Student: This target surface asks for two things at once: greasy contact with exposed leucines, prolines and a phenylalanine, and charge pairing with acids and arginines scattered among them. How can one binder do both? The target is an AprI/Inh family metalloprotease inhibitor from Microvirga, and the binder is a nanobody.
Target sequence: MISKDDPGPPAPSAGPAHESPPGVFTAPKRASSFAGSWRATDSKGVSCTIHLSSVSSLDLYKASISKCASESLRNVNTWSFSPDRIVLFSRGSEIAQLSGTEASLRGTLGTSGLALTMTR
Starting binder sequence: DVQLVESGGGSVQAGGSLRLSCAASGRTSIIRVMAWFRQAPGKEREFVVAIRRSDGRTSYADSVKGRFTISVDNAKDTVYLQMNSLKPEDTAVYYCAALARYSSYSPPRWYWGLGTQVTVSS

In silico complex, binder last:
């Protein structure tokens, strides 16, 4: 699948306004802002390394997993970006939704609702 | 919000052809990608092919390139899979899938059909 990063090369948005107050949704990020290696840890303390790629396949981005003790995460192979969250998928199944910063994401595993953190 | 119904499955001898259809209904305007997956007995579900509705770009699994062709009839919200030169290893339940999202600011979701059986005998 191939997915295009929004927004292309048109003129960049205006420079940053003043810093947003705490608790206000920050300006939108791009998928590339979240790409790279992450340590994912579930609520049982089980961890994996998740690599989020900015290589697109239609409307999703590629992902890969290494050093993984989690049955929930070990088959993650794609991910998506939206301004308020990312979604991890395994062969079309939603595995997790996470939100936060480019260094710390928190969310839940799909069917179980168990907590999941991603840090780097 | 999106329902998918596959048809066209059946049995065929190796070397034969089949054409699968998948009709989408409901909120079809939010569908971005139509795809086929398959699951053979004792194996995990695997990607076969997908087509992006906005520009018609496709992606094929290596195992089916040159033998399978996806096409879409946007007026009928229907996707087709032409399967030629079928092999016994193509035997599987074939699932239609749709990746949908309300906007580029919303997370996407996969919707699934119930599947159609394809059996290729030697």

Tutor: Before we weigh any mutation, remember that nothing here is measured: structures are modelled, and each verdict on binding is computed from how a structure prediction model rates the interface. Numbering simply runs along each chain.

In the starting model, binder R32 (CDR1) and R52 (CDR2) form salt bridges with target D59, while framework E44 pairs with target R91. Greasy contact comes from V33 (CDR1) on L58 and from CDR3, where L99 lies on L60 and W110 covers L60, F89 and G92.

Student: Trial 1 is L99T + Y105L, both in CDR3. Is the variant an improvement over the current lead for binding the target?

Tutor: No, it's a large step backward in the predictions, so the starting design stays the lead. L99 rests on target L60 and Y105 on P83, but the model finds no trustworthy placement for the variant. Threonine is smaller and more polar than leucine, which may leave L60 poorly covered, though the pair can't be separated.

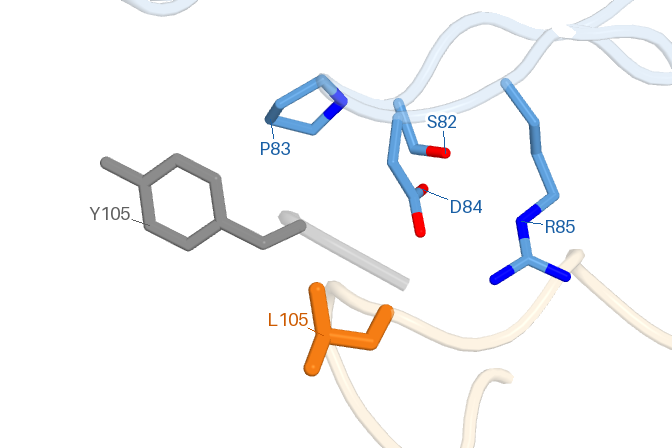
Y105L in orange over the old tyrosine in gray, with target residues S82, P83, D84 and R85 in blue. Throughout, dashed lines are the polar contacts of just the one model drawn; only those that persist from model to model count as bonds in the text.

Student: Trial 2 is P108I, in CDR3. In the computational model, does it tighten or loosen the complex?

Tutor: Neither; the predicted strength is about the same, and P108 stays in the lead. The proline packs against target S80 and F89. Isoleucine keeps S80, adds a hydrogen bond to it from its own backbone, and loses F89. The binder also resettles: L99 gains D59 while Y105 leaves P83. Gains and losses perhaps cancel.

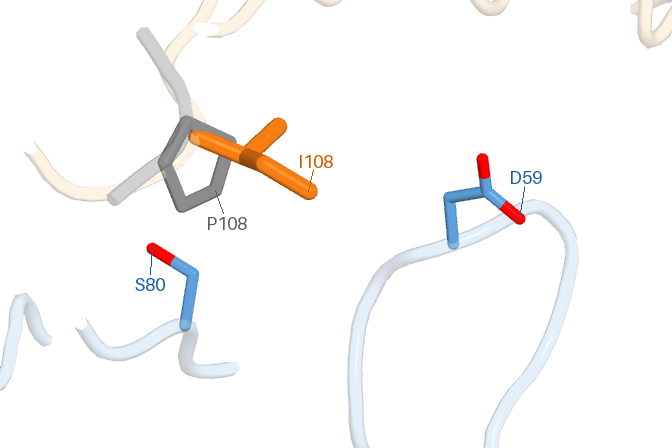
P108I near target residues D59 and S80.

Student: Trial 3 is R32Y + V33I + R52S + W110L, spanning all three CDRs. True or false: it makes the binder a weaker binder of the target?

Tutor: True, it is predicted to be much weaker, and none of the four is kept. In the lead, both arginines pair with target D59, V33 touches L58 and D59, and W110 covers L60, F89 and G92. The variant has no reliable modelled pose. Neither tyrosine nor serine carries a positive charge, so losing both partners of D59 probably hurts, but four mutations share the blame.

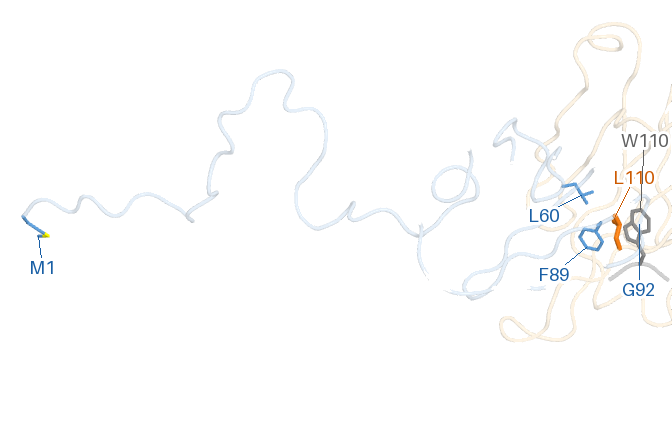
W110L with target residues M1, L60, F89 and G92.

Student: Trial 4 is R52F + S59G in CDR2 and R101Q + P108Q in CDR3. Is this an improvement over the current lead?

Tutor: No, the model puts it far behind, and the lead is unchanged. R52 pairs with target D59 and packs on L58, which S59 also touches; R101's side chain hydrogen-bonds to the backbone of F81, and P108 covers S80 and F89. Again the model can't place the variant with confidence. Phenylalanine can't replace arginine's charge opposite D59, a likely contributor within an inseparable group.

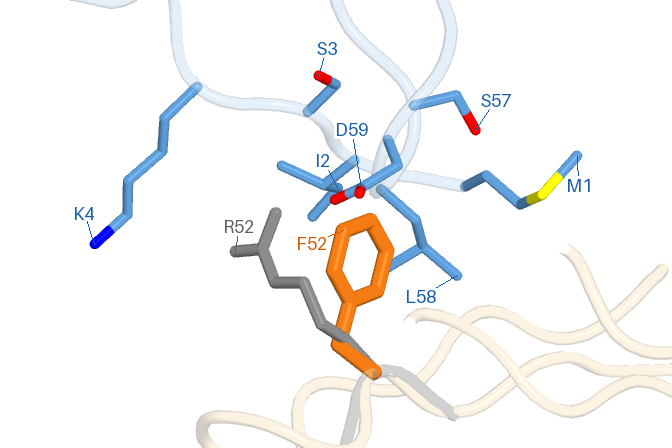
R52F with target residues M1, I2, S3, K4, S57, L58 and D59.

Student: Trial 5 is S104Y + P108L, both in CDR3. Does it tighten or loosen the modelled complex?

Tutor: It tightens the complex, by prediction, and both mutations carry forward into a new lead. S104 only grazes target S82 and P83, whereas Y104 packs against P7. L108 reaches D59 and bonds to S80 through its backbone. Y105 gains a backbone bond to S82 as the binder shifts. The larger side chains may simply cover more surface; the model doesn't tell us which matters more.

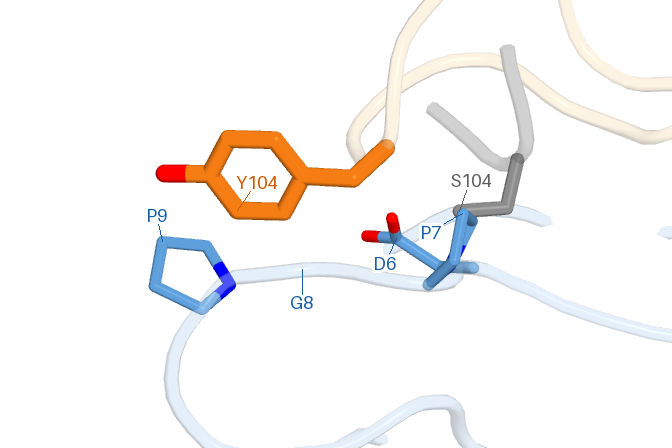
S104Y with target residues D6, P7, G8 and P9.

Student: Trial 6 is I31L, in CDR1. True or false: it makes a weaker binder?

Tutor: True, it is predicted to be weaker, so I31 stays. Neither side chain has a lasting contact with the target, and the two are similar in size and greasiness. The modelled pose moves, but the contacts don't explain the loss.

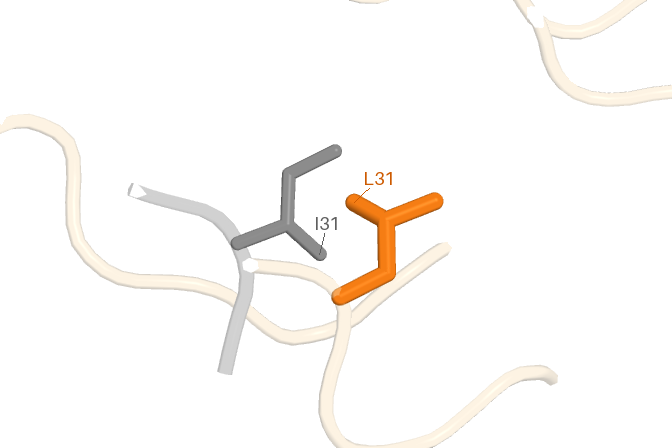
I31L in CDR1, with no target residue close enough to be drawn.

Student: Trial 7 is S29V, also in CDR1. Is it an improvement over the current lead?

Tutor: Yes, a predicted improvement, and V29 joins Y104 and L108 in the lead. Residue 29 doesn't hold on to the target before or after. The binder shifts, and framework F37 even gives up its packing on target R91. The listed contacts therefore offer no reason for the gain.

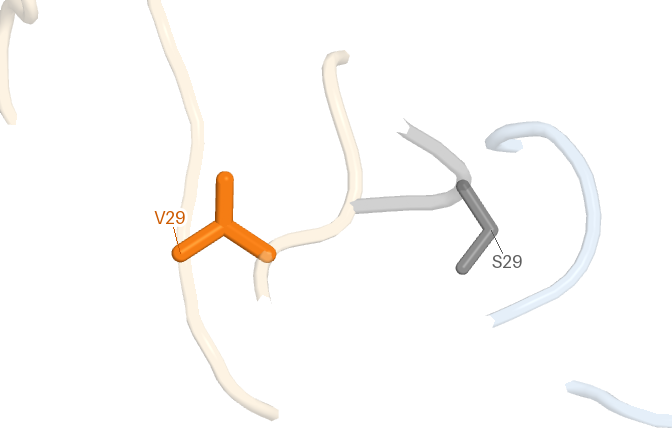
S29V in CDR1, with no target residue close enough to be drawn.

Student: Trial 8 is R53A, in CDR2. Does it tighten or loosen the complex?

Tutor: It loosens the complex in the model, so R53 remains. The arginine makes no stable contact with the target, and neither does alanine. The mutation removes a positive charge and much bulk, but nothing in the contacts shows why that matters.

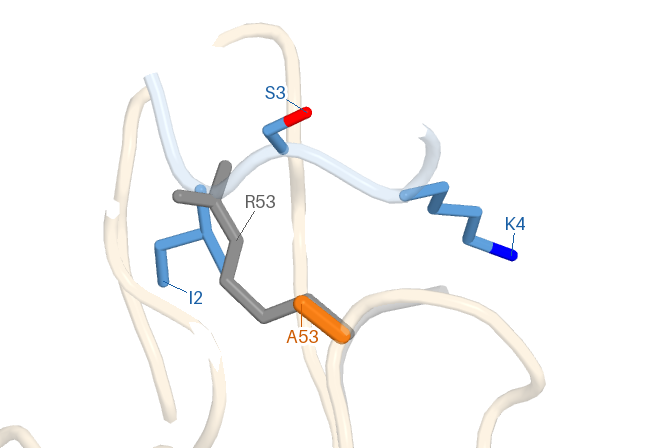
R53A with target residues I2, S3 and K4.

Student: Trial 9 is I51D, in CDR2. True or false: the binder becomes weaker?

Tutor: True, and the predicted drop is large; I51 stays. Isoleucine brushes target L58, while aspartate has no steady partner. R32 gains packing on D59, but F37 loses G92, R57 loses L58, and Y105 loses its backbone bond to S82. A charged side chain probably suits this greasy neighbourhood poorly.

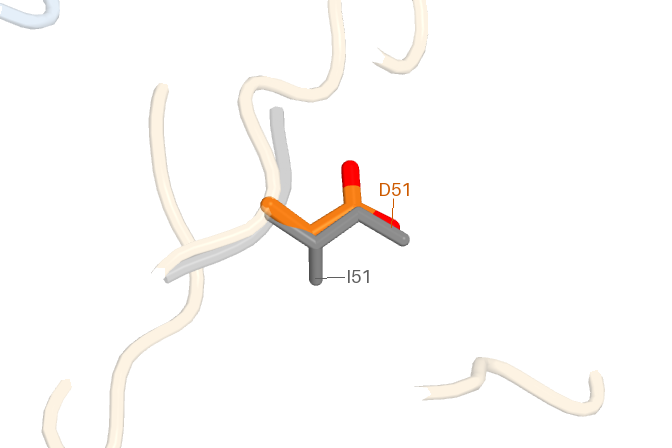
I51D in CDR2, with no target residue close enough to be drawn.

Student: Trial 10 is P107L, in CDR3. Is it an improvement over the current lead?

Tutor: No, it's predicted to be far worse, and P107 is retained. The proline sits on target F81, S82 and V87. Leucine keeps those and adds R85, I86 and Q97, yet the backbone bonds from Y105 to S82 and from L108 to S80 disappear. Those losses may outweigh the extra packing.

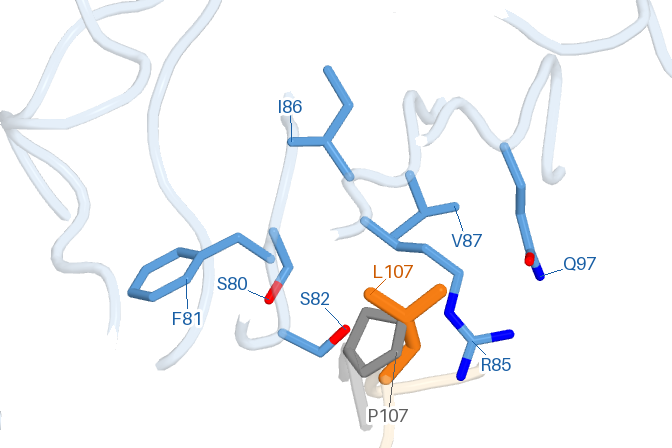
P107L with target residues S80, F81, S82, R85, I86, V87 and Q97.

Student: Trial 11 is R109K + W110F, both in CDR3. Does it tighten or loosen the complex?

Tutor: It loosens the modelled complex severely, and neither mutation is kept. Yet K109 preserves R109's salt bridge with target E94 and adds a hydrogen bond to Q97, while F110 still covers L60, F89 and G92. Elsewhere, F37 loses G92 and L108 loses D59, but Y105 gains P10. These changes don't clearly account for so large a drop.

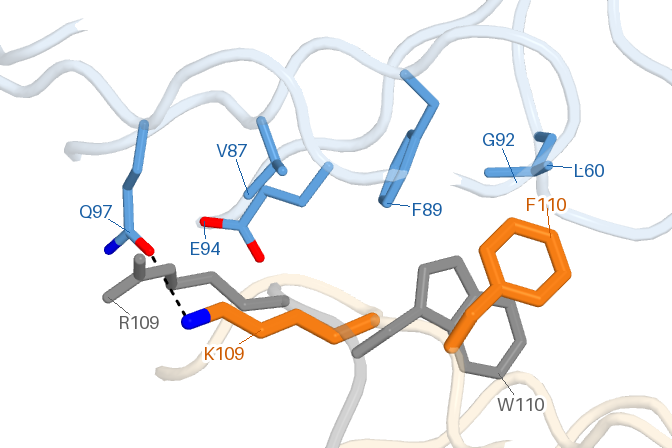
W110F and R109K with target residues L60, V87, F89, G92, E94 and Q97.

Student: Trial 12 is L108P + R109K, in CDR3 again. True or false: it makes a weaker binder?

Tutor: True, much weaker by prediction, so L108 and R109 stay. P108 still packs on target S80 but loses D59 and the backbone bond to S80. This time K109 loses the salt bridge with E94. That lost charge pairing may contribute, but it can't be the whole story: trial 11 keeps it and also fares badly.

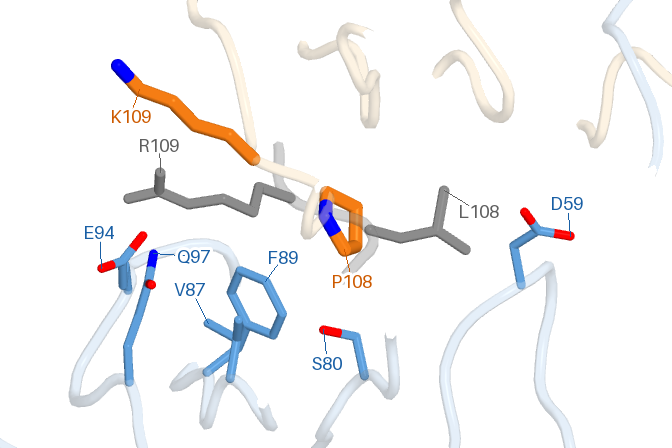
L108P and R109K with target residues D59, S80, V87, F89, E94 and Q97.

Student: Trial 13 is S103N + Y104S + L108P + W110F, all in CDR3. Is it an improvement?

Tutor: No, the model calls it a step backward, and the lead stands. Y104 lightly touches target P9, P28 and P83; S104 grazes only P83. N103 loses a faint touch on E19. P108 keeps S80 but not D59, and F110 retains all of W110's partners. The smaller serine may cover less of the proline surface, though the mutations can't be ranked.

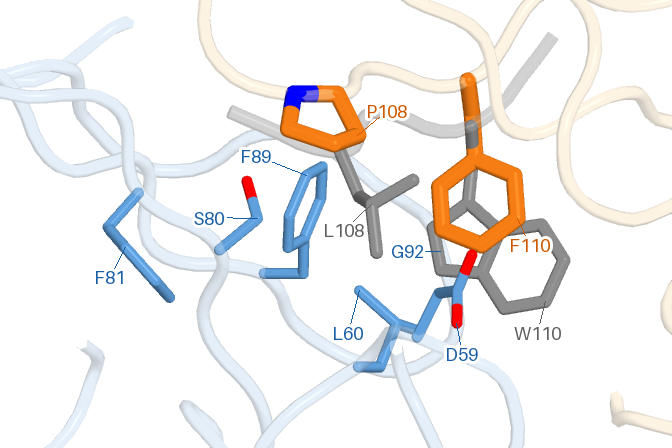
L108P and W110F with target residues D59, L60, S80, F81, F89 and G92.

Student: Trial 14 is I31L in CDR1 with R101P + Y105D + R109K in CDR3. Does it tighten or loosen the complex?

Tutor: It loosens it greatly, according to the model, and nothing is carried forward. Y105 packs on target P21 and P22; D105 moves to P83 but keeps the backbone bond to S82. P101 loses a light touch on P9, while K109 keeps E94 and gains Q97. Replacing an aromatic ring with a charged group beside prolines may hurt. I31L, already unfavorable alone, may add to it.

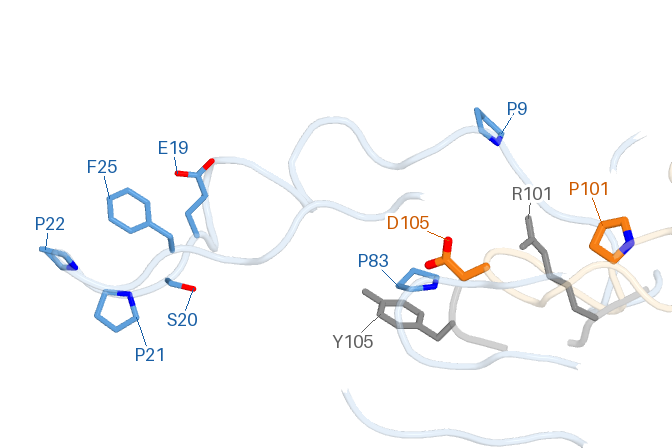
Y105D and R101P with target residues P9, E19, S20, P21, P22, F25 and P83.

Student: Trial 15 is L99I + L108F, in CDR3. True or false: the binder becomes weaker?

Tutor: True, and markedly so in the predictions; both leucines stay. L99 packs on target D59 and L60, and L108 on D59, with a backbone bond to S80. The variant yields no dependable pose. Phenylalanine is bulkier than leucine and may fit badly at 108, but isoleucine at 99 could be equally responsible.

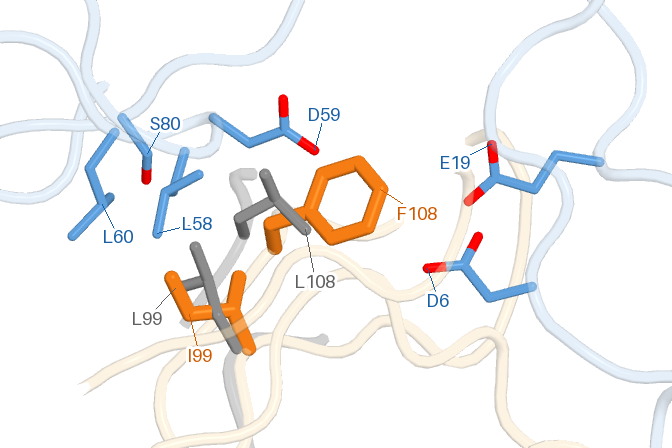
L108F and L99I with target residues D6, E19, L58, D59, L60 and S80.

Student: Trial 16 is I30N in CDR1 with Y104W in CDR3. Is it an improvement over the current lead?

Tutor: No, it's predicted to be a step backward, so I30 and Y104 remain. I30 packs on target D6, a contact N30 loses. W104 packs more firmly than tyrosine, on P7 and P9, and R109 gains a bond to Q97. The smaller, more polar asparagine may cost more than the tryptophan brings, but the pair isn't separated.

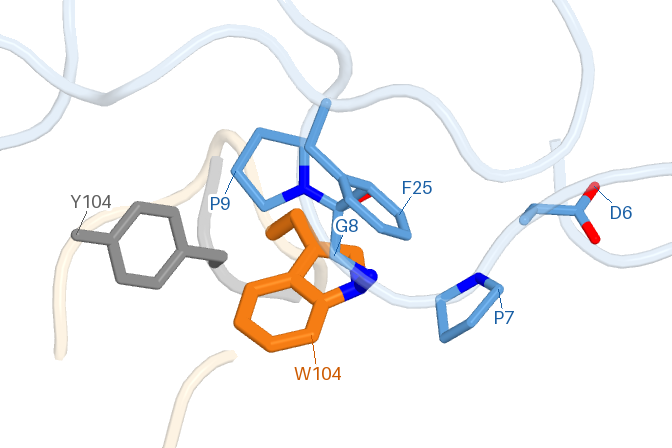
Y104W with target residues D6, P7, G8, P9 and F25.

Student: Trial 17 is V33L in CDR1 with R101Q + Y105H + W110F in CDR3. Does it tighten or loosen the complex?

Tutor: It tightens the modelled complex, and all four mutations enter the lead. L33 still packs on target L58, and F110 keeps L60, F89 and G92. Q101 trades a faint touch on P9 for one on S82. H105 keeps its backbone bond to S82 but moves from P21 and P22 to P83 and D84. Y104 gains P83, and S106 adds a backbone bond to S82. That firmer hold around S82 and P83 may help, despite lost contacts from R57 and L99.

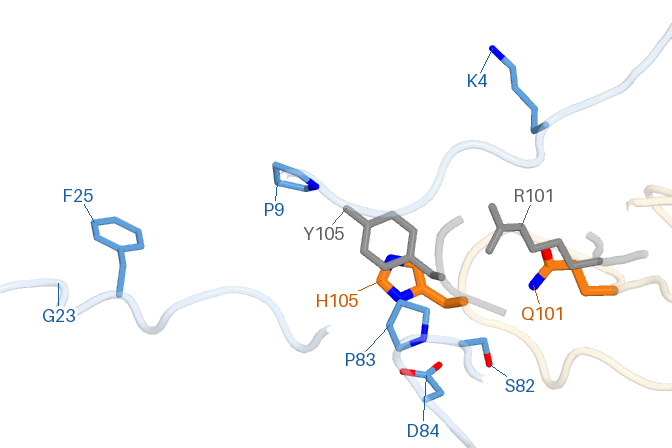
Y105H and R101Q with target residues K4, P9, G23, F25, S82, P83 and D84.

Student: So which design finishes on top, and what separates it from the start?

Tutor: The trial 17 design, predicted to bind far better than the start. It carries S29V, V33L, R101Q, S104Y, Y105H, P108L and W110F.
Final binder sequence: DVQLVESGGGSVQAGGSLRLSCAASGRTVIIRLMAWFRQAPGKEREFVVAIRRSDGRTSYADSVKGRFTISVDNAKDTVYLQMNSLKPEDTAVYYCAALAQYSYHSPLRFYWGLGTQVTVSS

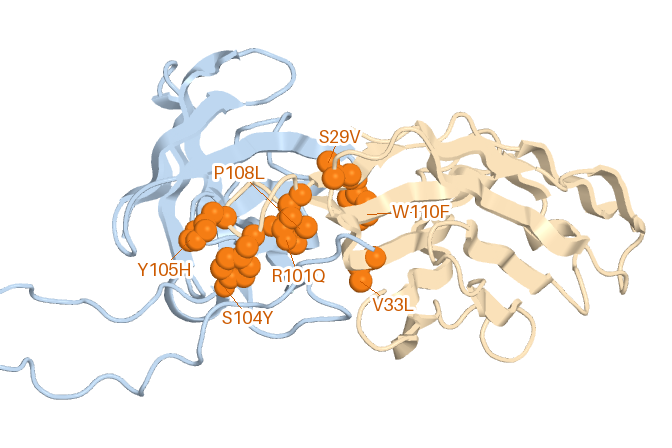
The whole final complex, with the target in pale blue, the binder in pale orange and the side chains that differ from the start as orange spheres.

Student: What does this target want from a binder, then?

Tutor: The predictions favor charge matched to charge. Keep arginines at 32 and 52 for target D59, glutamate at 44 for R91, and arginine at 109 for E94. Lysine at 109 can keep that bridge, but appears only in losing groups.

Between the charges, they favor greasy side chains: leucine at 33 for L58, leucine at 99 for L60, and an aromatic at 110 for L60, F89 and G92. Phenylalanine there preserves the contacts, though it appears in losing groups as well as the final design. Around S80 to D84, the best combination has tyrosine at 104, histidine at 105, proline at 107 and leucine at 108, with backbone bonds to S80 and S82. Only P107L is tested alone against that lead, and it does badly.

Avoid an acid at 51, and be wary of I31L and R53A, which score worse alone without any contact to explain it. Above all, don't just count contacts: P107L gains several and still falls far behind.